Side-chain replacements in a minibinder against a NUDIX domain protein

The target was a NUDIX domain-containing protein from the Patescibacteria group.

Target sequence: MKKCSAVMVFNSSGELAFQMRSATDDRYPSRWDFAAGGHMDEGETTEEGAEREMKEELGIESPLEFVMHHHHPGGSDPDDEPDDLAIFKTIYDGPFNPDPKEVAEVRFFSIDEIKEMMRTNPKAFHPEVVYFFKYHGTKF

Starting binder sequence: MMTFDEFMLKIFDILKEKGLEDLYKAVSYFYYKNEKIIEKLTKEEWTKMLKENFKEEEKIQKLV

Modelled complex:
């Protein structure tokens, strides 16, 4: 089982940022994903990986707080693989400097917007995000 | 032989199924805080560490 980290970025108004996956990504192009995240490099803790991904993908440095481990079971489609996430959060109002090769856009959504989007068009999101919010979203 | 990660996934699944959110978060934090140390431990050692960290939690004691 591979370990990954994900970063939830809230602004001071309580809105949550997502990244838009590149339209050229082999997997789930043009879908909203956690603001930052990925696999740990060799020897990294999950917090170190989260810090690196936040800097690489969003161009920011901000203090992280561990939230929880989340196991994604996968299986919503053939490309939806299981994943083990260490979820971190930070508060950061912007601006972002995303890597345009990996991240098409970063945008804040209110929690109410996220819930409505999940209800009406869950395929706008990476399936891992949909699953996470199904089980844990009512706590944010 | 069951690995630490496989065992912890079973615990997380059970706690999620039972709706034990506070305990789920406590176990998540234990897993996060000890990720590097446990890589160096035997099954007997990490089992003992888990039992001691959650000695007041009957549900965890039954699973370990």
């Amino acid at each position: 089982m591979k370990k990954c980290s994900a970063v939830m970025v809230f602004n001071s108004s309580g809105e949550l940022a997502f990244q838009m996956r590149s339209a050229t990504d082999d997997r789930y192009p043009s879908r909203w994903d956690f603001a930052a995240g990925g696999h740990m490099d060799e020897g990294e803790t999950t917090e170190e990986g989260a810090e690196r991904e936040m800097k690489e993908e969003l161009g920011i440095e901000s203090p992280l707080e561990f939230v929880m481990h989340h196991h994604h079971p996968g299986g919503s489609d053939p490309d939806d693989e299981p994943d083990d996430l260490a979820i971190f959060k930070t508060i950061y109002d912007g601006p972002f400097n995303p890597d345009p090769k990996e991240v098409a856009e970063v945008r804040f959504f209110s929690i109410d917007e996220i819930k409505e989007m999940m209800r009406t068009n869950p395929k706008a999101f990476h399936p891992e995000v949909v699953y996470f919010f199904k089980y844990h979203g009512t706590k944010f | 032989m069951m690995t630490f990660d496989e065992f912890m996934l079973k615990i997380f699944d059970i706690l999620k199924e039972k709706g034990l959110e506070d305990l789920y978060k406590a176990v998540s934090y234990f897993y996060y805080k000890n990720e590097k140390i446990i890589e160096k431990l035997t099954k007997e050692e990490w089992t003992k560490m888990l039992k001691e960290n959650f000695k007041e939690e009957e549900k965890i004691q039954k699973l370990v």

All structures and effects on binding described here came from computation, not experiment.

The first variant combined the binder replacements F12→T and Y32→V and was predicted to be deleterious. In the starting design, F12 in helix 1 lay against target H69, while Y32 in helix 2 touched target F66 and F88 and hydrogen-bonded to E47. The variant could not be placed reliably on the target. Small branched side chains probably lacked the reach of the rings, though neither replacement could be blamed individually.

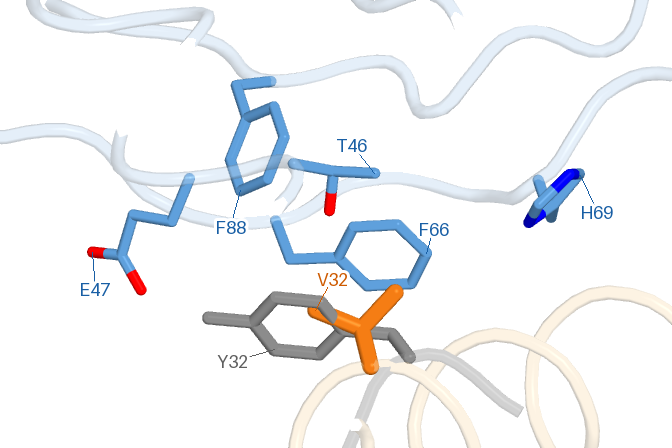
Y32→V near target T46, E47, F66, H69 and F88, with the old side chain gray, the new one orange and target residues blue. Dashes in these pictures mark polar contacts in a single prediction; the text follows the consensus of the predictions, so the two can differ.

With D5→E, E21→N and E35→A together, predicted affinity fell. Binder D5 had only grazed target K3, and E21 had grazed M68 and H136. E35 had been more engaged, resting against target T45 and T46 and hydrogen-bonding to both the side chain and backbone of T46. Alanine cannot make those bonds, so it was a plausible culprit, but the modelled complex was too uncertain to tell.

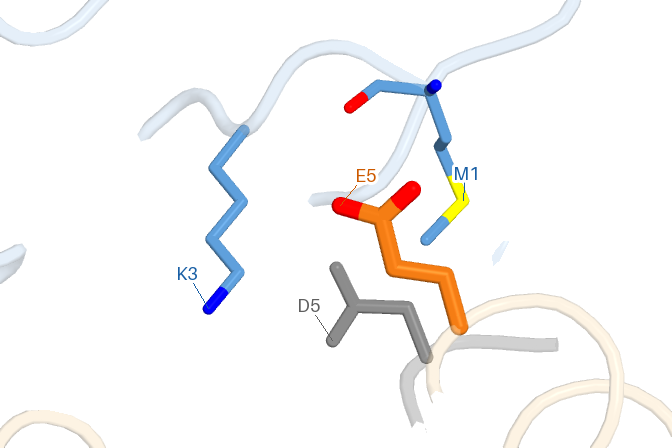
D5→E near target M1 and K3, with the variant overlaid on the earlier pose.

The combination of Y29→H, Y32→L and E35→D was inferior by the score. All three lay in helix 2, where Y29 and Y32 had covered target F66 and E35 had bonded to T46. No dependable binding arrangement emerged. Aspartate keeps the charge of glutamate but shortens its reach, and leucine lacks the hydroxyl of tyrosine, so even similar residues may have fitted poorly. The starting design remained the incumbent.

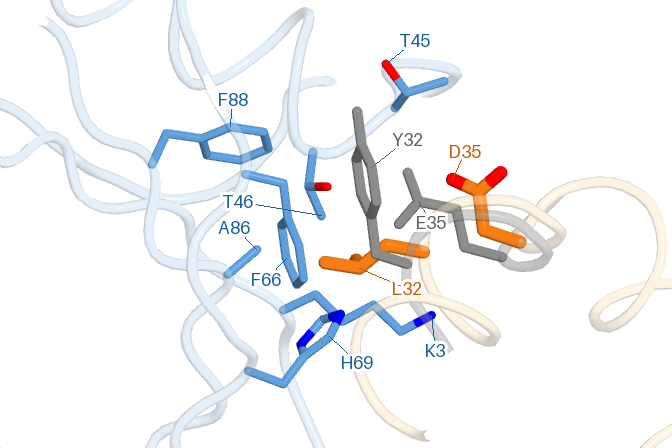
Y32→L and E35→D overlaid on the earlier pose, near target K3, T45, T46, F66, H69 and F88.

Pairing D5→V with L63→I was predicted to be beneficial. Where aspartate had only brushed target K3, valine settled against K3 and D84, while position 63 in helix 4 made no lasting contact in either form. The binder also moved: F12 switched from target H69 to H71, M8 reached H69, Y24 bonded to H71, and K16 left Y135. Removing a negative charge near D84 may have helped, although the replacements were not separated. Both were carried forward.

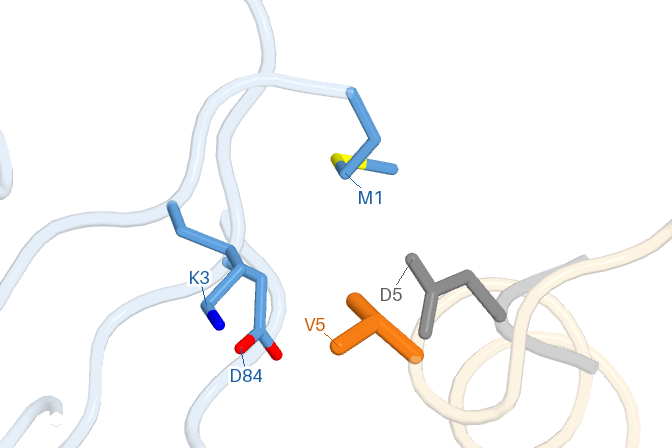
D5→V beside target M1, K3 and D84.

Predicted affinity rose when Y31→K was added. The tyrosine, in helix 2, had hydrogen-bonded to target K3 and leaned on H69. Lysine kept the H69 contact and exchanged the K3 bond for a hydrogen bond to H71 and a salt bridge with D84. Charge pairing probably helped in this particular binder, even though V5 lost its contacts with K3 and D84. This variant became the incumbent.

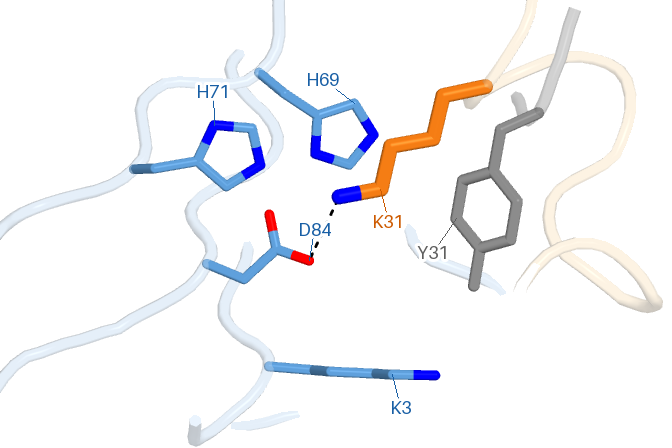
Y31→K among target K3, H69, H71 and D84.

The replacement M8→Q in helix 1 was superior by the score and was retained. Methionine had touched target H71, whereas glutamine made no persistent contact. Instead, binder L9 gained contacts with target M1 and D84, and D13 formed a hydrogen bond to H71, while Y24 lost its bond there. The benefit was presumably indirect, with helix 1 seating differently once methionine was gone.

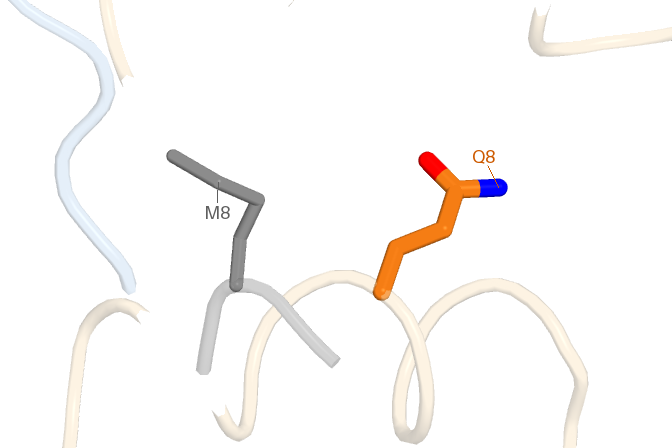
M8→Q, with the old binder overlaid on the new pose and no target residue near enough to draw.

K16→R, also in helix 1, lowered predicted affinity. Lysine had hydrogen-bonded to target Y131 and lain along Y135. Arginine preserved the charge and the Y135 contact but bonded to the backbone of H71 instead. The exchange of partners did not by itself explain the loss, and the incumbent kept lysine.

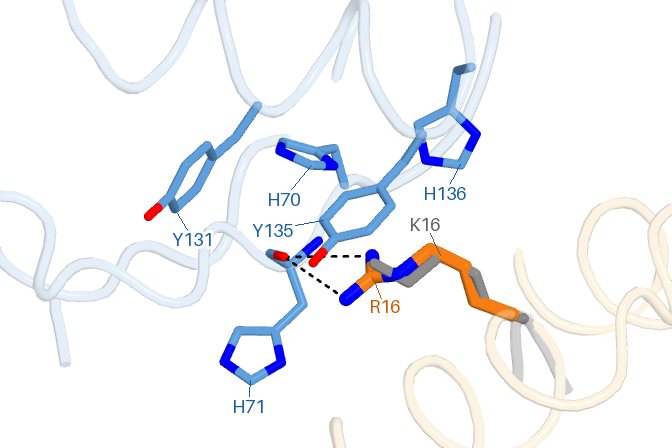
K16→R near target H70, H71, Y131, Y135 and H136.

The reversal K31→Y was predicted to be strongly deleterious. It removed the lysine that touched target H69 and paired with D84, and the resulting complex could not be modelled with confidence. Losing the salt bridge may have mattered, but earlier designs had accommodated tyrosine here, which suggested that its fit depended on the rest of the binder.

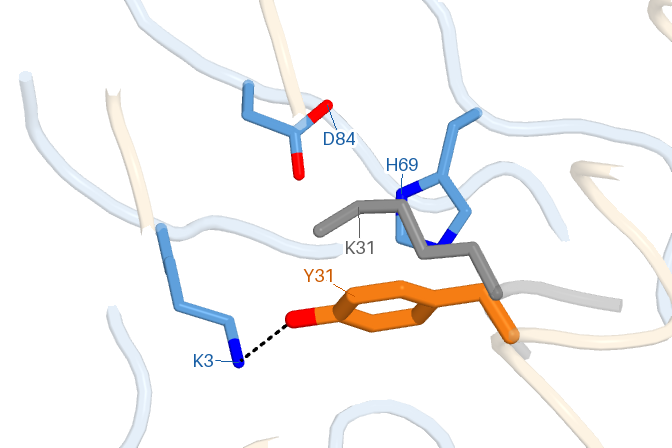
K31→Y near target K3, H69 and D84.

With L9→Q, predicted affinity fell sharply. Leucine had nestled among target M1, H71 and D84. Glutamine still reached M1 and H71 but not D84, and binder D13 lost its hold on H71 as F12 moved against that residue. A polar amide was probably a poor substitute for the hydrocarbon that had filled this spot.

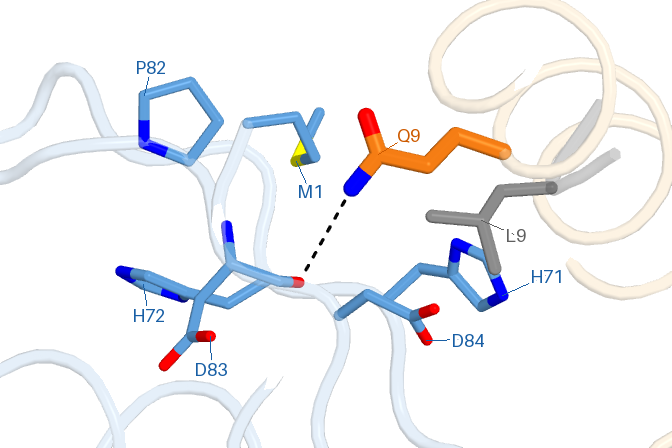
L9→Q beside target M1, H71, H72, P82, D83 and D84.

I38→V in helix 2 was inferior by the score. Neither side chain touched the target consistently, yet binder K36 lost its contact with target T45. The smaller residue may have altered packing within the binder, although the interface offered little direct explanation.

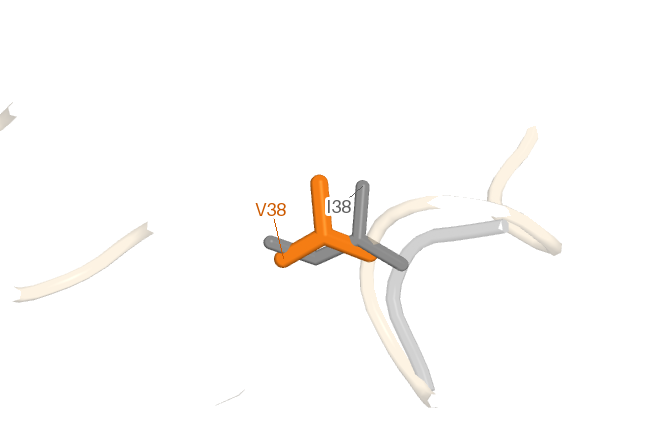
I38→V, with no target residue close enough to be shown.

L9→D caused a large fall in predicted affinity. Of leucine's partners, target M1, H71 and D84, aspartate kept only M1. Binder D13 again let go of H71, and K36 left T45. A short carboxylate supplies little nonpolar surface and may have been repelled by D84. The incumbent was still the design that had introduced Q8.

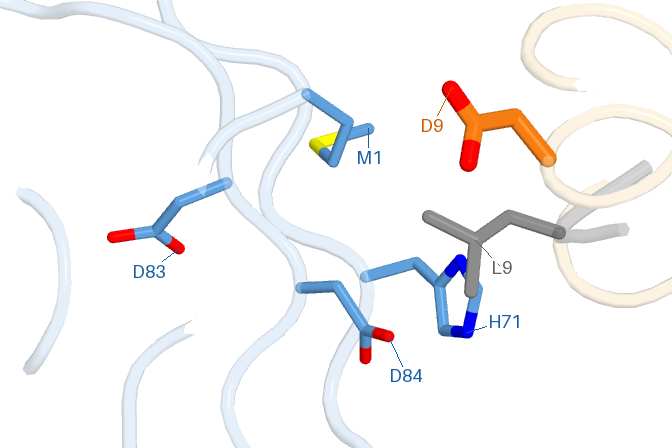
L9→D near target M1, H71, D83 and D84.

The set E21→R, E35→K and E39→L was far inferior by the score. In the incumbent, E21 touched target K139, both E35 and E39 formed salt bridges with target K3, and E35 also bonded to T46. The variant had no trustworthy placement. Removing these acids and putting positive charges near target lysines was probably unfavorable, though the individual effects were unresolved.

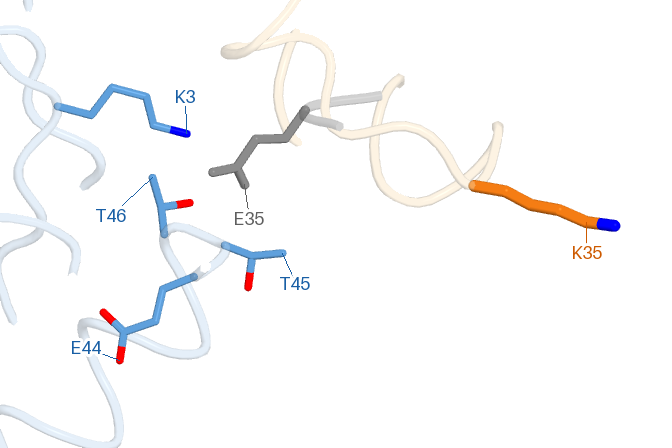
E35→K overlaid on the earlier pose, near target K3, E44, T45 and T46.

K16→R and K31→Y together were predicted to be markedly deleterious. Arginine again traded the bond to target Y131 for one to the H71 backbone. Tyrosine touched H69 but offered nothing in place of the salt bridge with D84. New contacts from binder Y24, K25 and S28 to the target stretch from M68 to H71 apparently did not compensate.

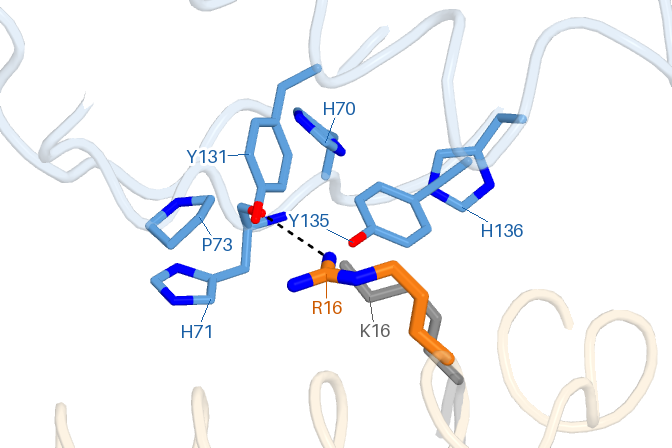
K16→R in the double variant, near target H70, H71, P73, Y131, Y135 and H136.

With F4→A, K16→R and K31→Y combined, predicted affinity rose above that of the incumbent. R16 made the same contacts as in the preceding variant, but Y31 now hydrogen-bonded to target K3 and D84 while resting against H69 and D84. The backbone of binder L9 bonded to target H71, F12 touched H71, and E21 bonded to H136.

Only F4→A distinguished this variant from the preceding one, so it accounted for the recovery in this background, although neither phenylalanine nor alanine maintained a target contact. Removing the bulky ring perhaps let the helices settle so that Y31 could use its hydroxyl. All three replacements passed into the new incumbent.

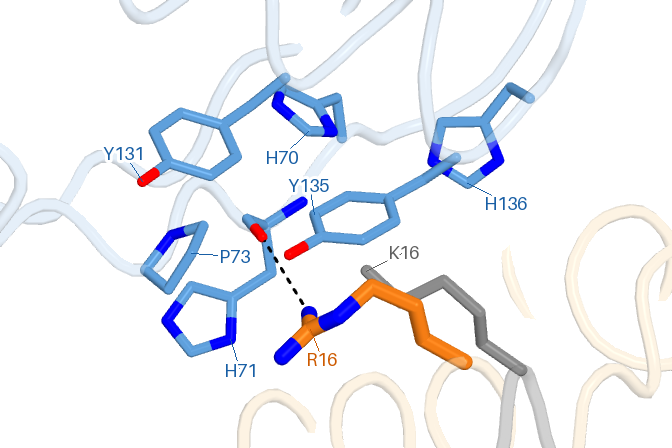
K16→R in the triple variant, near target H70, H71, P73, Y131, Y135 and H136.

Combining L9→F with Y31→S reduced predicted affinity greatly. Phenylalanine still touched target M1, H71 and D84, but the backbone hydrogen bond from position 9 to H71 disappeared. Serine scarcely reached H69 and made neither of tyrosine's bonds to K3 and D84, and binder Y24 left target M68. Excess bulk at position 9, insufficient reach at position 31, or both could have been responsible.

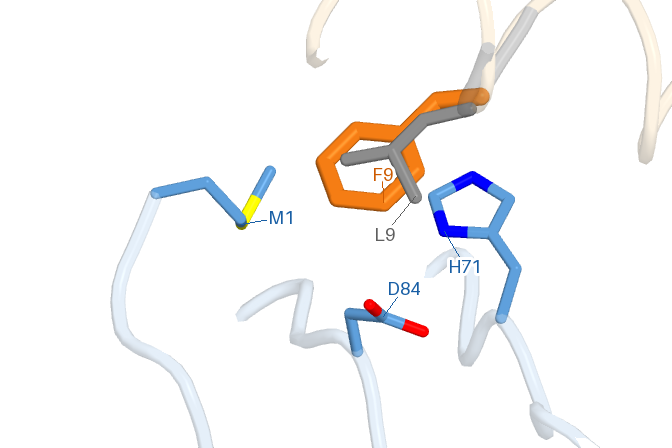
L9→F against target M1, H71 and D84.

The variant carrying E21→K, Y31→K and K43→E was much inferior by the score. E21 had bonded to target H136 and Y31 to K3 and D84, while K43 in helix 3 had no regular target partner. The model gave no reliable complex. Since lysine at position 31 had been favored earlier, either the changed background or the accompanying charge reversals could have caused the loss.

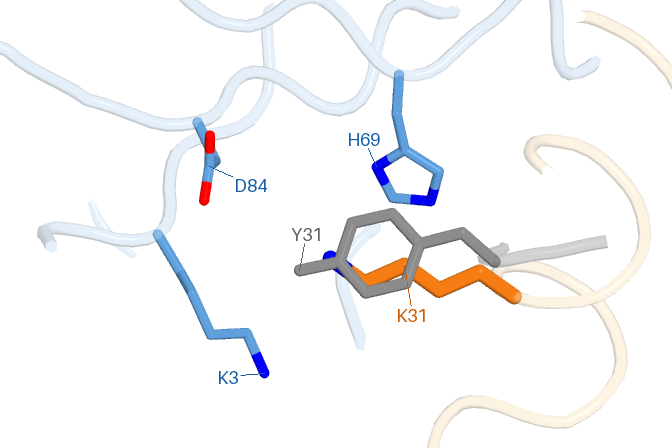
Y31→K near target K3, H69 and D84.

The best design overall was therefore the variant that introduced F4→A. It differed from the start by F4→A, D5→V, M8→Q, K16→R and L63→I, with position 31 back at tyrosine. It was far superior to the start by the score, and its interface was modelled with confidence.

Final binder sequence: MMTAVEFQLKIFDILREKGLEDLYKAVSYFYYKNEKIIEKLTKEEWTKMLKENFKEEEKIQKIV

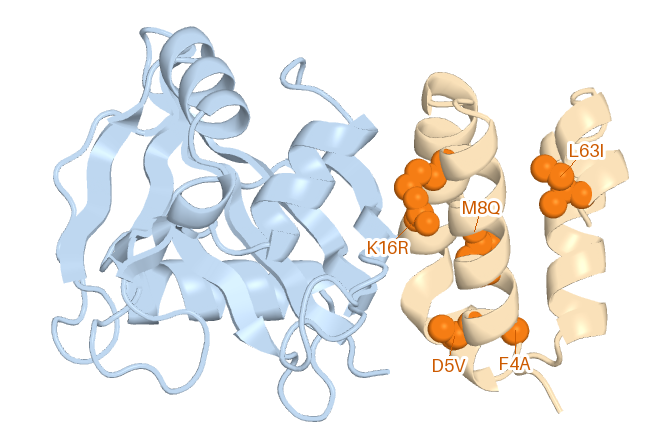
The whole final complex, with the target pale blue, the binder pale orange and side chains differing from the start as orange spheres.

The predictions favored a binder that laid helices 1 and 2 across the target's strand residues F66, M68, H69 and H71. In helix 1, position 9 did best with leucine against target M1, H71 and D84, supported by F12 against the histidines, D13 bonding to H71, and a long basic residue at position 16 beside Y135. In helix 2, Y24 and the small S28 bonded to the target backbone, Y29 and Y32 covered F66, and Y32 also reached F88 and E47. Glutamates at positions 21 and 35 bonded to target H136 and T46, and K36 to the backbone of the G43 loop. Several of these residues were changed only in groups or never, so their individual importance remained inferred.

At position 31, the predictions favored a long side chain able to lie on H69 and bond to D84: lysine in the presence of F4, or tyrosine alongside A4 and R16. They disfavored glutamine or aspartate at position 9, valine at position 38, and combinations that shrank the interface aromatics or removed the acids of helix 2. They also favored glutamine over methionine at position 8 and, in the background tested, alanine over phenylalanine at position 4, so residues with no lasting target contact still shaped the predicted fit.